# Side-chain substitutions in a nanobody directed at the LnaA carrier domain

A helical phenylalanine, accompanied by a leucine and a tyrosine, gives a hydrophobic character to one face of the carrier domain of aldehyde reductase LnaA from *Aspergillus flavus*. This face is the target of the nanobody examined here. None of the designs has been made or assayed; their structures and binding effects are all computed.

Target sequence: DNEDSTRGKLANLWASILGVPVPASNDNADFFLLGATSMQASLLISRIQKTFNVQVSLLTLYDNSSLIRLAGILEERI

Starting nanobody: QVQLQESGGGLVQAGGSLRLSCAASGRTSGIFYMGWFRQAPGTEREFVAAIKWSDGTTYYADSVKGRFTISIDKAKNTVYLQMNSLKPEDTAVYYCAALVFINIFQLEKYWGQGTQVTVSS

The two are predicted to dock like this:
């Protein structure tokens, strides 16, 4: 996947926050299954605001925790 | 606050099947995910499968897709791993894991003690 796409940019944010590689094409990528803490979830929300100018609540993140689903939420709100 | 107890491990021949169970007890009302990891000697613990408690969405490692099936019984707070077409490389200690909300701002991870699965050629 293109690193300039919403999904690619989001995967890069996840990798930066979690300290592990996050392939944008991985259908099984889920923020919490990759080991995110609650603190890292809050940080992700802040980074999403800065990168995409989109506000995401913790509840929205919990309900849409996969890379594919969260990228879809972001694309709706950009 | 959450205890996880695995069962169902053992010795099986290649091509065979096993079913693992993991019962959660204690404060179980906040379960977010339950799942399975495994660790062979000299390796890091690796993801096997998980299920999102609220909607039943399942996730599998590529190495087990099509062979393993994760399922739940919410009434018993129990997750299962049906392991079919077992291979020697599936040999590992299998750990049950749970991610549990303490409150809407805090998640905690719990591990079971592990159950040995040995697949002989």

Residues are numbered sequentially along each chain, not by an antibody scheme. Each mutant is built from, and compared with, the best design so far.

## 1. Leu99Ala

Leu99Ala sharply lowers the predicted affinity of the binder. In the starting design, Leu99 of CDR3 rests against target Phe32, whereas the alanine mutant cannot be placed reliably on the target. Removing three carbons probably leaves the aromatic ring without an important nonpolar partner. Leucine is retained.

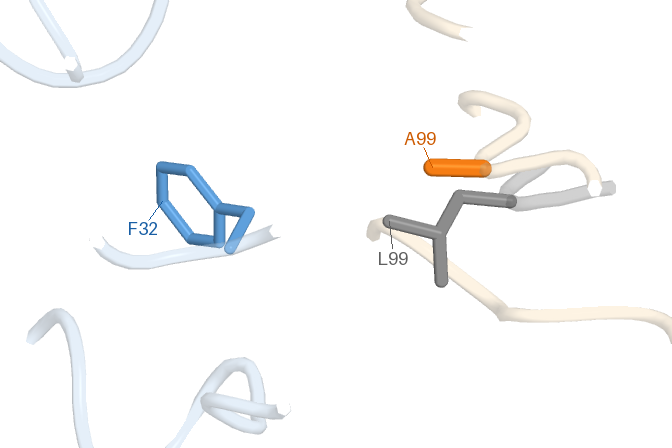
Leu99Ala beside target Phe32, with the old side chain in gray, the new one in orange and the target in blue. Only one of the repeated predictions is pictured each time, with dashes for its possible hydrogen bonds; the text follows the consensus of the predictions, so the two can differ.

## 2. Tyr33His + Tyr59Phe

With Tyr33His + Tyr59Phe, predicted binding goes down. Tyr33 of CDR1 hydrogen-bonds to target Asp30 and Ser65, and both it and Tyr59 of CDR2 lie against target Leu33. The mutant has no dependable binding geometry. A smaller, more polar histidine may cover the leucine poorly, but this pair alone cannot separate the two effects. Neither substitution is kept.

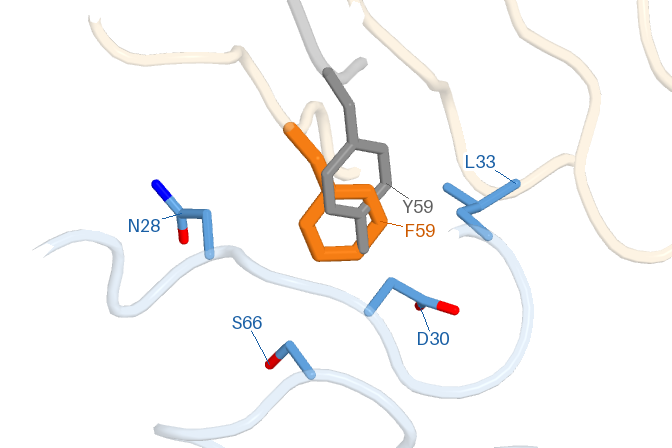
Tyr59Phe with target Asn28, Asp30, Leu33 and Ser66.

## 3. Lys109Arg

The Lys109Arg mutant is expected to gain affinity for the target. Lys109 of CDR3 only grazes target Gly35. Arginine settles against that glycine and hydrogen-bonds to the backbone of target Phe32 and Ala36. Its flat guanidinium group carries several donors, which plausibly lets it span carbonyls that a single amine cannot. Arg109 is carried forward.

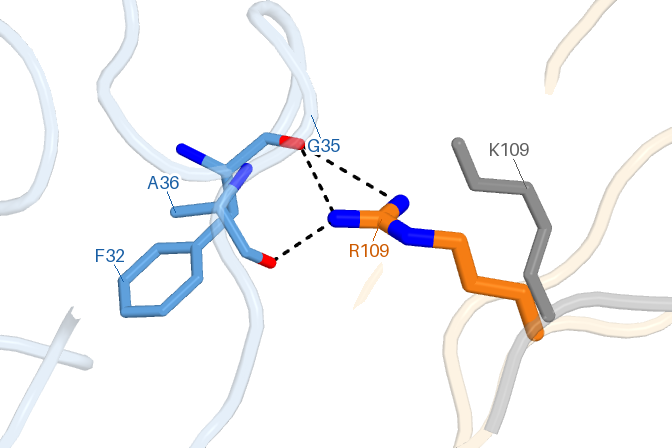
Lys109Arg with target Phe32, Gly35 and Ala36.

## 4. Tyr33Phe + Thr58Leu

For Tyr33Phe + Thr58Leu, the prediction is a large gain in affinity. Binder Phe33 preserves the ring's contact with target Asp30 and Leu33 but gives up the hydrogen bonds to Asp30 and Ser65. The salt bridge from binder Asp55 to target Arg69 also disappears, and position 58 in CDR2 makes no persistent contact as either threonine or leucine.

These contacts do not explain the gain. A partly buried hydroxyl may cost more in desolvation than its bonds repay, but neither substitution can be credited alone. Both are carried forward.

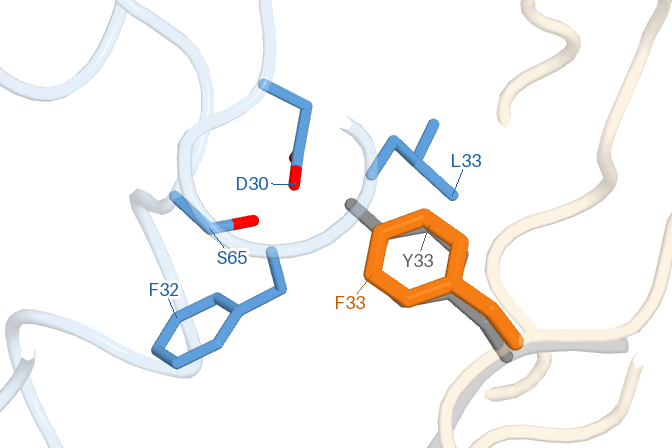
Tyr33Phe with target Asp30, Phe32, Leu33 and Ser65.

## 5. Phe101Leu

Phe101Leu raises the modelled affinity of the binder. Both side chains at this CDR3 position lie against target Tyr62, and in the mutant, binder Asp55 recovers its salt bridge to target Arg69. The contact with Tyr62 evidently needs no second ring, and the more compact leucine may let the neighbouring loops seat better. Leu101 joins the best design so far.

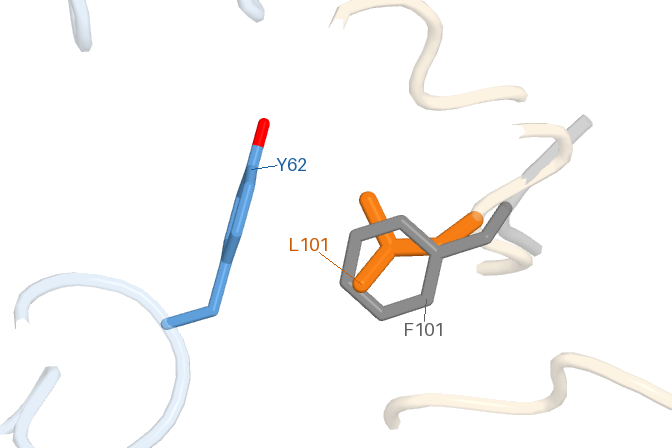
Phe101Leu beside target Tyr62.

## 6. Leu99Trp

With Leu99Trp, computed binding goes down. Tryptophan trades the leucine's nonpolar contact with target Phe32 for a hydrogen bond to that residue's backbone and a contact with target Leu33. Binder Tyr59 gains a hydrogen bond to target Asp30, but binder Arg109 loses its bonds to the backbone of Phe32 and Ala36. Where alanine seems too small, the indole appears bulky enough to disturb its neighbours. Leu99 stays.

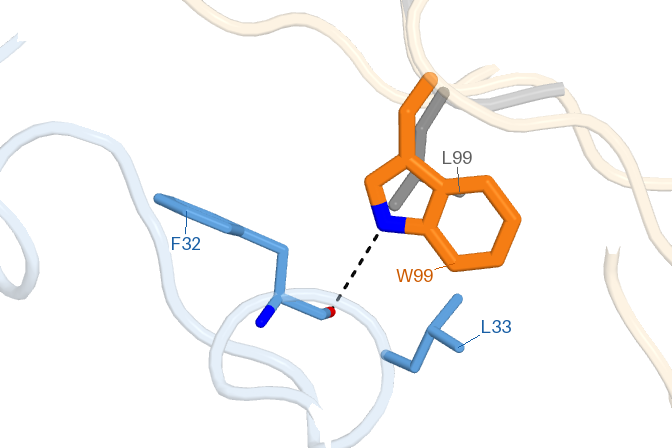
Leu99Trp with target Phe32 and Leu33.

## 7. Leu107Ala

The Leu107Ala mutant is predicted to lose a great deal of affinity. Leu107 of CDR3 is another partner of target Phe32. Alanine instead contacts target Tyr62 and forms a backbone hydrogen bond to target Ser38, while binder Phe105 loses its own bond to that serine. The rearranged contacts apparently cannot compensate for uncovering the phenylalanine, and the substitution is dropped.

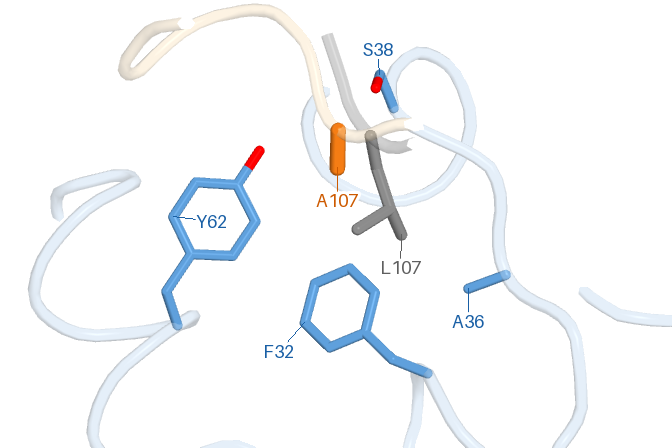
Leu107Ala with target Phe32, Ala36, Ser38 and Tyr62.

## 8. Leu58Asn + Ile104Asn

For Leu58Asn + Ile104Asn, the modelling points to a loss in affinity. Binder Leu58 only brushes target Asn28, and asparagine there has no lasting contact. In CDR3, Ile104 hydrogen-bonds through its backbone to target Tyr62, whereas Asn104 merely skims target Leu58 and Tyr62.

New backbone bonds, from binder Phe105 to target Tyr62 and from binder Leu107 to target Ser38, do not make up the difference. Isoleucine may help shape the loop, although either substitution could be responsible. Both are discarded.

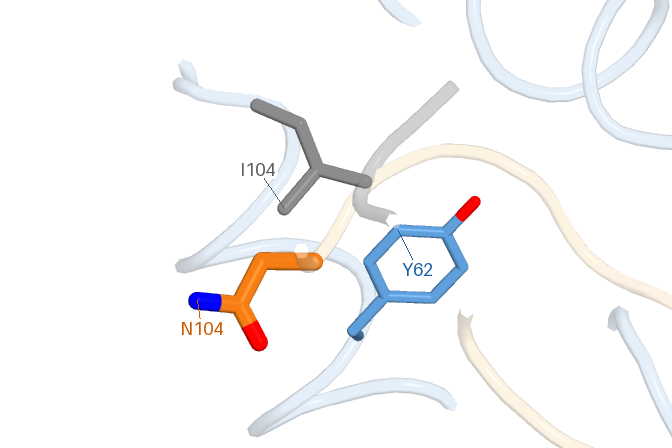
Ile104Asn beside target Tyr62.

## 9. Phe105Glu + Leu107Pro

Phe105Glu + Leu107Pro greatly lowers the predicted affinity. Phe105 of CDR3 lies against target Leu58 and bonds through its backbone to target Ser38, but glutamate scarcely reaches either. Binder Pro107 meets Ser38 in place of target Phe32. Elsewhere, framework Tyr60 loses its backbone bond to target Asn28, although binder Tyr59 gains a hydrogen bond to target Asp30 and binder Ile104 moves against target Leu58 and Tyr62.

A charge beside a hydrophobic surface and a proline that constrains the loop are both plausible causes. Neither is kept.

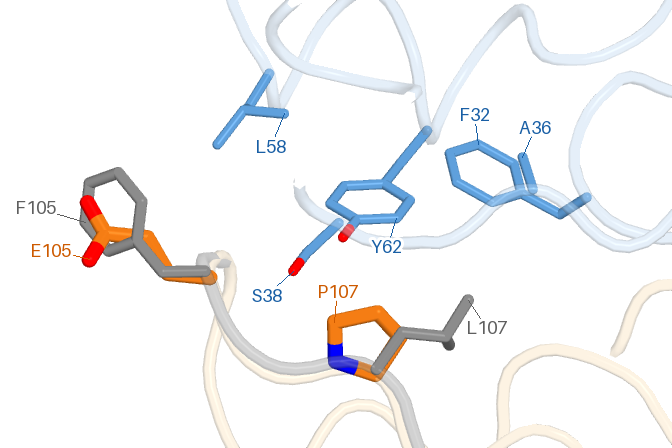
Phe105Glu + Leu107Pro with target Phe32, Ala36, Ser38, Leu58 and Tyr62.

## 10. Gln106Leu

With Gln106Leu, predicted binding stays about the same. Either side chain at this CDR3 position makes only glancing contact with target Ser38, so the added hydrophobicity probably has little to bury itself against. Binder Leu107 regains a backbone bond to the serine without evident benefit. Gln106 remains.

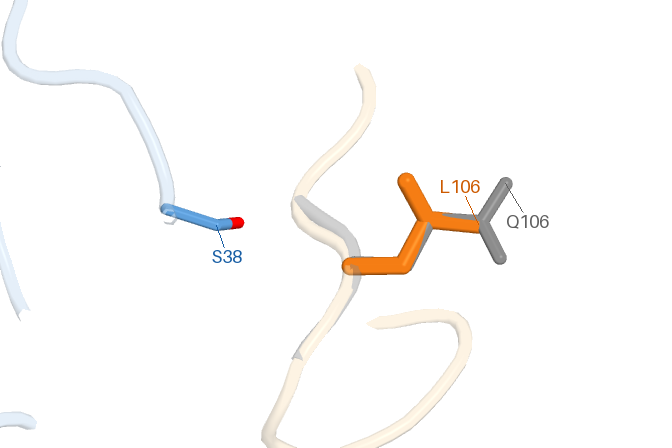
Gln106Leu beside target Ser38.

## 11. Leu107Val

The Leu107Val mutant is expected to lose affinity. Like alanine, valine contacts target Tyr62 and bonds through its backbone to target Ser38, but no longer engages target Phe32. The penalty is milder than for alanine, which suggests that nonpolar bulk helps but that leucine's extra length is needed to reach the ring. Leu107 is retained.

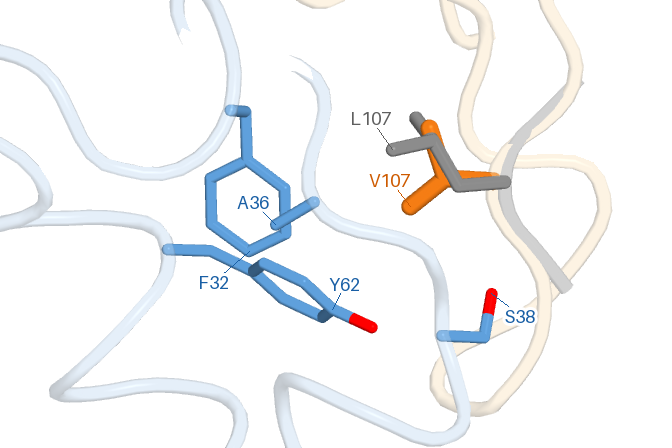
Leu107Val with target Phe32, Ala36, Ser38 and Tyr62.

## 12. Tyr59His

For Tyr59His, the prediction is no real difference in affinity. In the best design so far, binder Tyr59 lies across target Asn28, Asp30 and Leu33. Histidine maintains the latter two contacts and hydrogen-bonds to the backbone of Asn28, perhaps offsetting its smaller surface. Tyrosine stays in place.

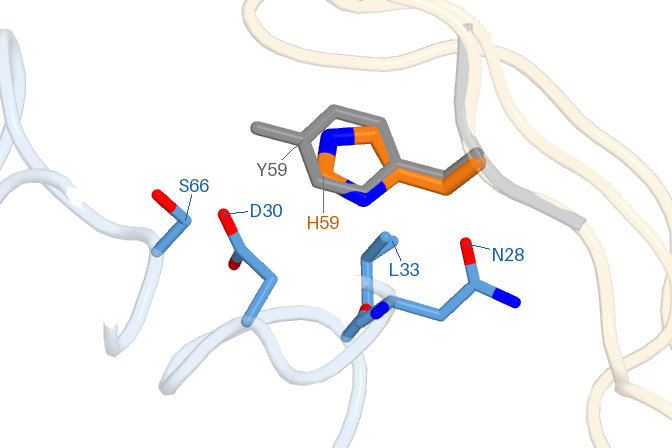
Tyr59His with target Asn28, Asp30, Leu33 and Ser66.

## 13. Tyr59Phe

Tyr59Phe leaves the modelled affinity essentially unchanged. Phenylalanine covers the same target residues, Asn28, Asp30 and Leu33, so the hydroxyl appears dispensable. This implicates Tyr33His in the second mutant's decline, although the background sequence has since changed. The substitution is not adopted.

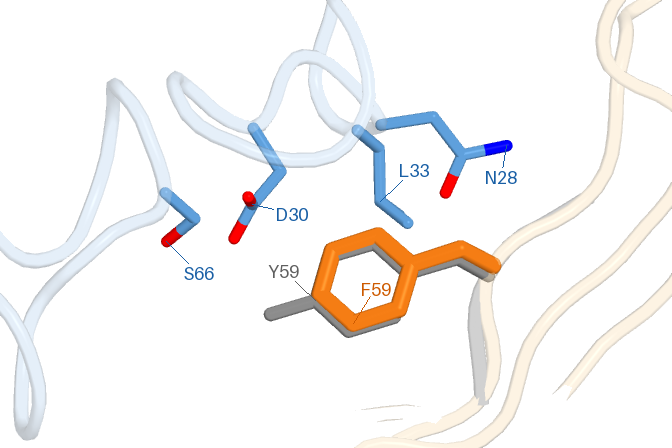
Tyr59Phe beside target Asn28, Asp30, Leu33 and Ser66.

## 14. Lys52Glu + Arg109Leu

With Lys52Glu + Arg109Leu, computed binding falls steeply. Lys52 of CDR2 hydrogen-bonds to target Ser65 and to the backbone of target Tyr62 and Asp63, while binder Arg109 holds the backbone of target Phe32 and Ala36. No trustworthy complex emerges for the mutant. Neither new side chain can donate these bonds, and glutamate may also be repelled by Asp63, but the share of each is unresolved. Both basic residues are retained.

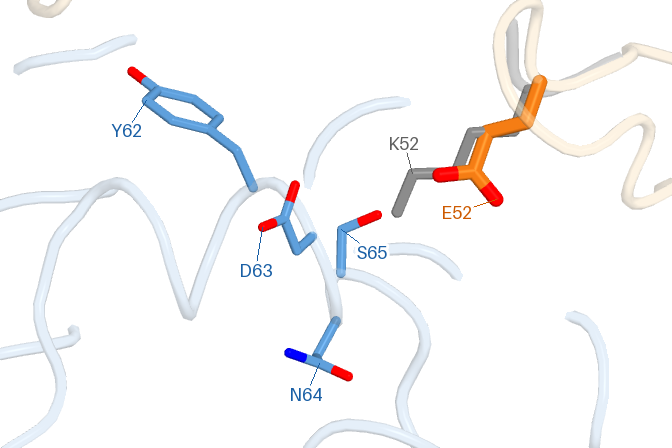
Lys52Glu, overlaid on the earlier design's pose, with target Tyr62, Asp63, Asn64 and Ser65.

## 15. Lys52Trp

The Lys52Trp mutant is predicted to suffer a large loss of affinity. Tryptophan leans against target Asp63 and Arg69 but reproduces none of the lysine's hydrogen bonds. This single substitution shows that position 52 matters in its own right, probably because a flexible chain ending in a cation suits this cluster of oxygen atoms better than a rigid ring does. Lys52 stays.

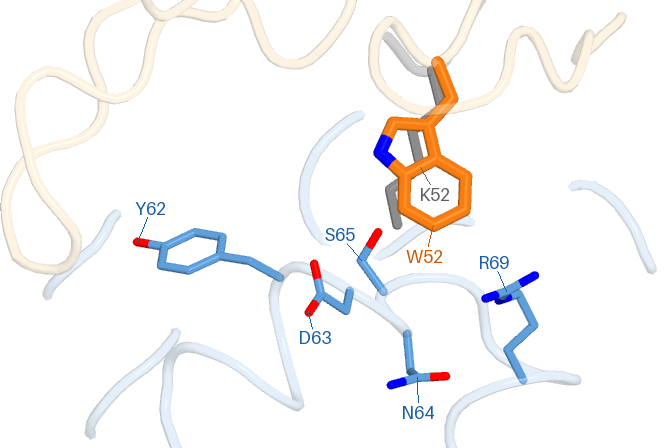
Lys52Trp with target Tyr62, Asp63, Asn64, Ser65 and Arg69.

## 16. Leu101Tyr

For Leu101Tyr, the modelling indicates a loss in affinity. Binder Leu101 sits against target Tyr62, whereas tyrosine finds no stable contact, and a restored backbone bond from binder Leu107 to target Ser38 does not compensate. Since phenylalanine is also inferior here, the position seems to prefer a compact aliphatic group. Leucine is kept.

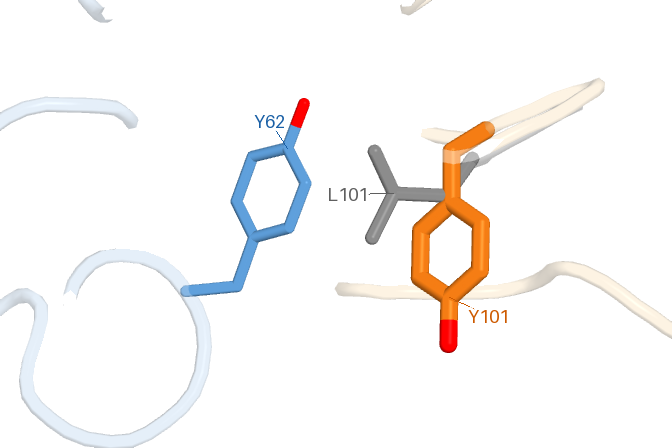
Leu101Tyr beside target Tyr62.

## The resulting design and the preferences of the site

The best design overall carries Tyr33Phe + Thr58Leu + Phe101Leu + Lys109Arg. It is predicted to bind far better than the starting nanobody, and its interface is modelled with confidence.

Final sequence: QVQLQESGGGLVQAGGSLRLSCAASGRTSGIFFMGWFRQAPGTEREFVAAIKWSDGTLYYADSVKGRFTISIDKAKNTVYLQMNSLKPEDTAVYYCAALVLINIFQLERYWGQGTQVTVSS

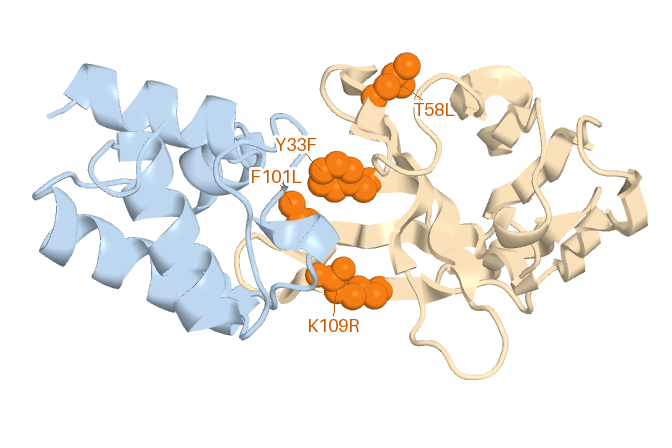
The whole final complex, with the target in pale blue, the binder in pale orange and the side chains that differ from the start as orange spheres.

The predictions favour a hydrophobic centre with closely matched side-chain sizes. Binder Leu99 and Leu107 cover target Phe32, binder Leu101 meets target Tyr62, and the binder's own Phe32 touches both rings. Target Leu33 is surrounded by binder Phe33, Phe47, Ala50 and Tyr59. Ile104 and Phe105 add backbone hydrogen bonds from CDR3, although the evidence for these two, as for Phe33 and binder Leu58, comes only from paired substitutions.

Around this centre, the predictions favour cationic donors directed at the target backbone, namely lysine at binder position 52 and arginine at 109, while binder Asp55 pairs with target Arg69. Binder position 59 accepts tyrosine, phenylalanine or histidine, and 106 accepts glutamine or leucine. The changes to avoid are shortening the leucines at 99 and 107, placing tryptophan at 52 or 99 or an aromatic ring at 101, and combining glutamate at 105 with proline at 107. In these models, a hydrogen bond gained elsewhere does not repay the loss of a well-fitted nonpolar contact.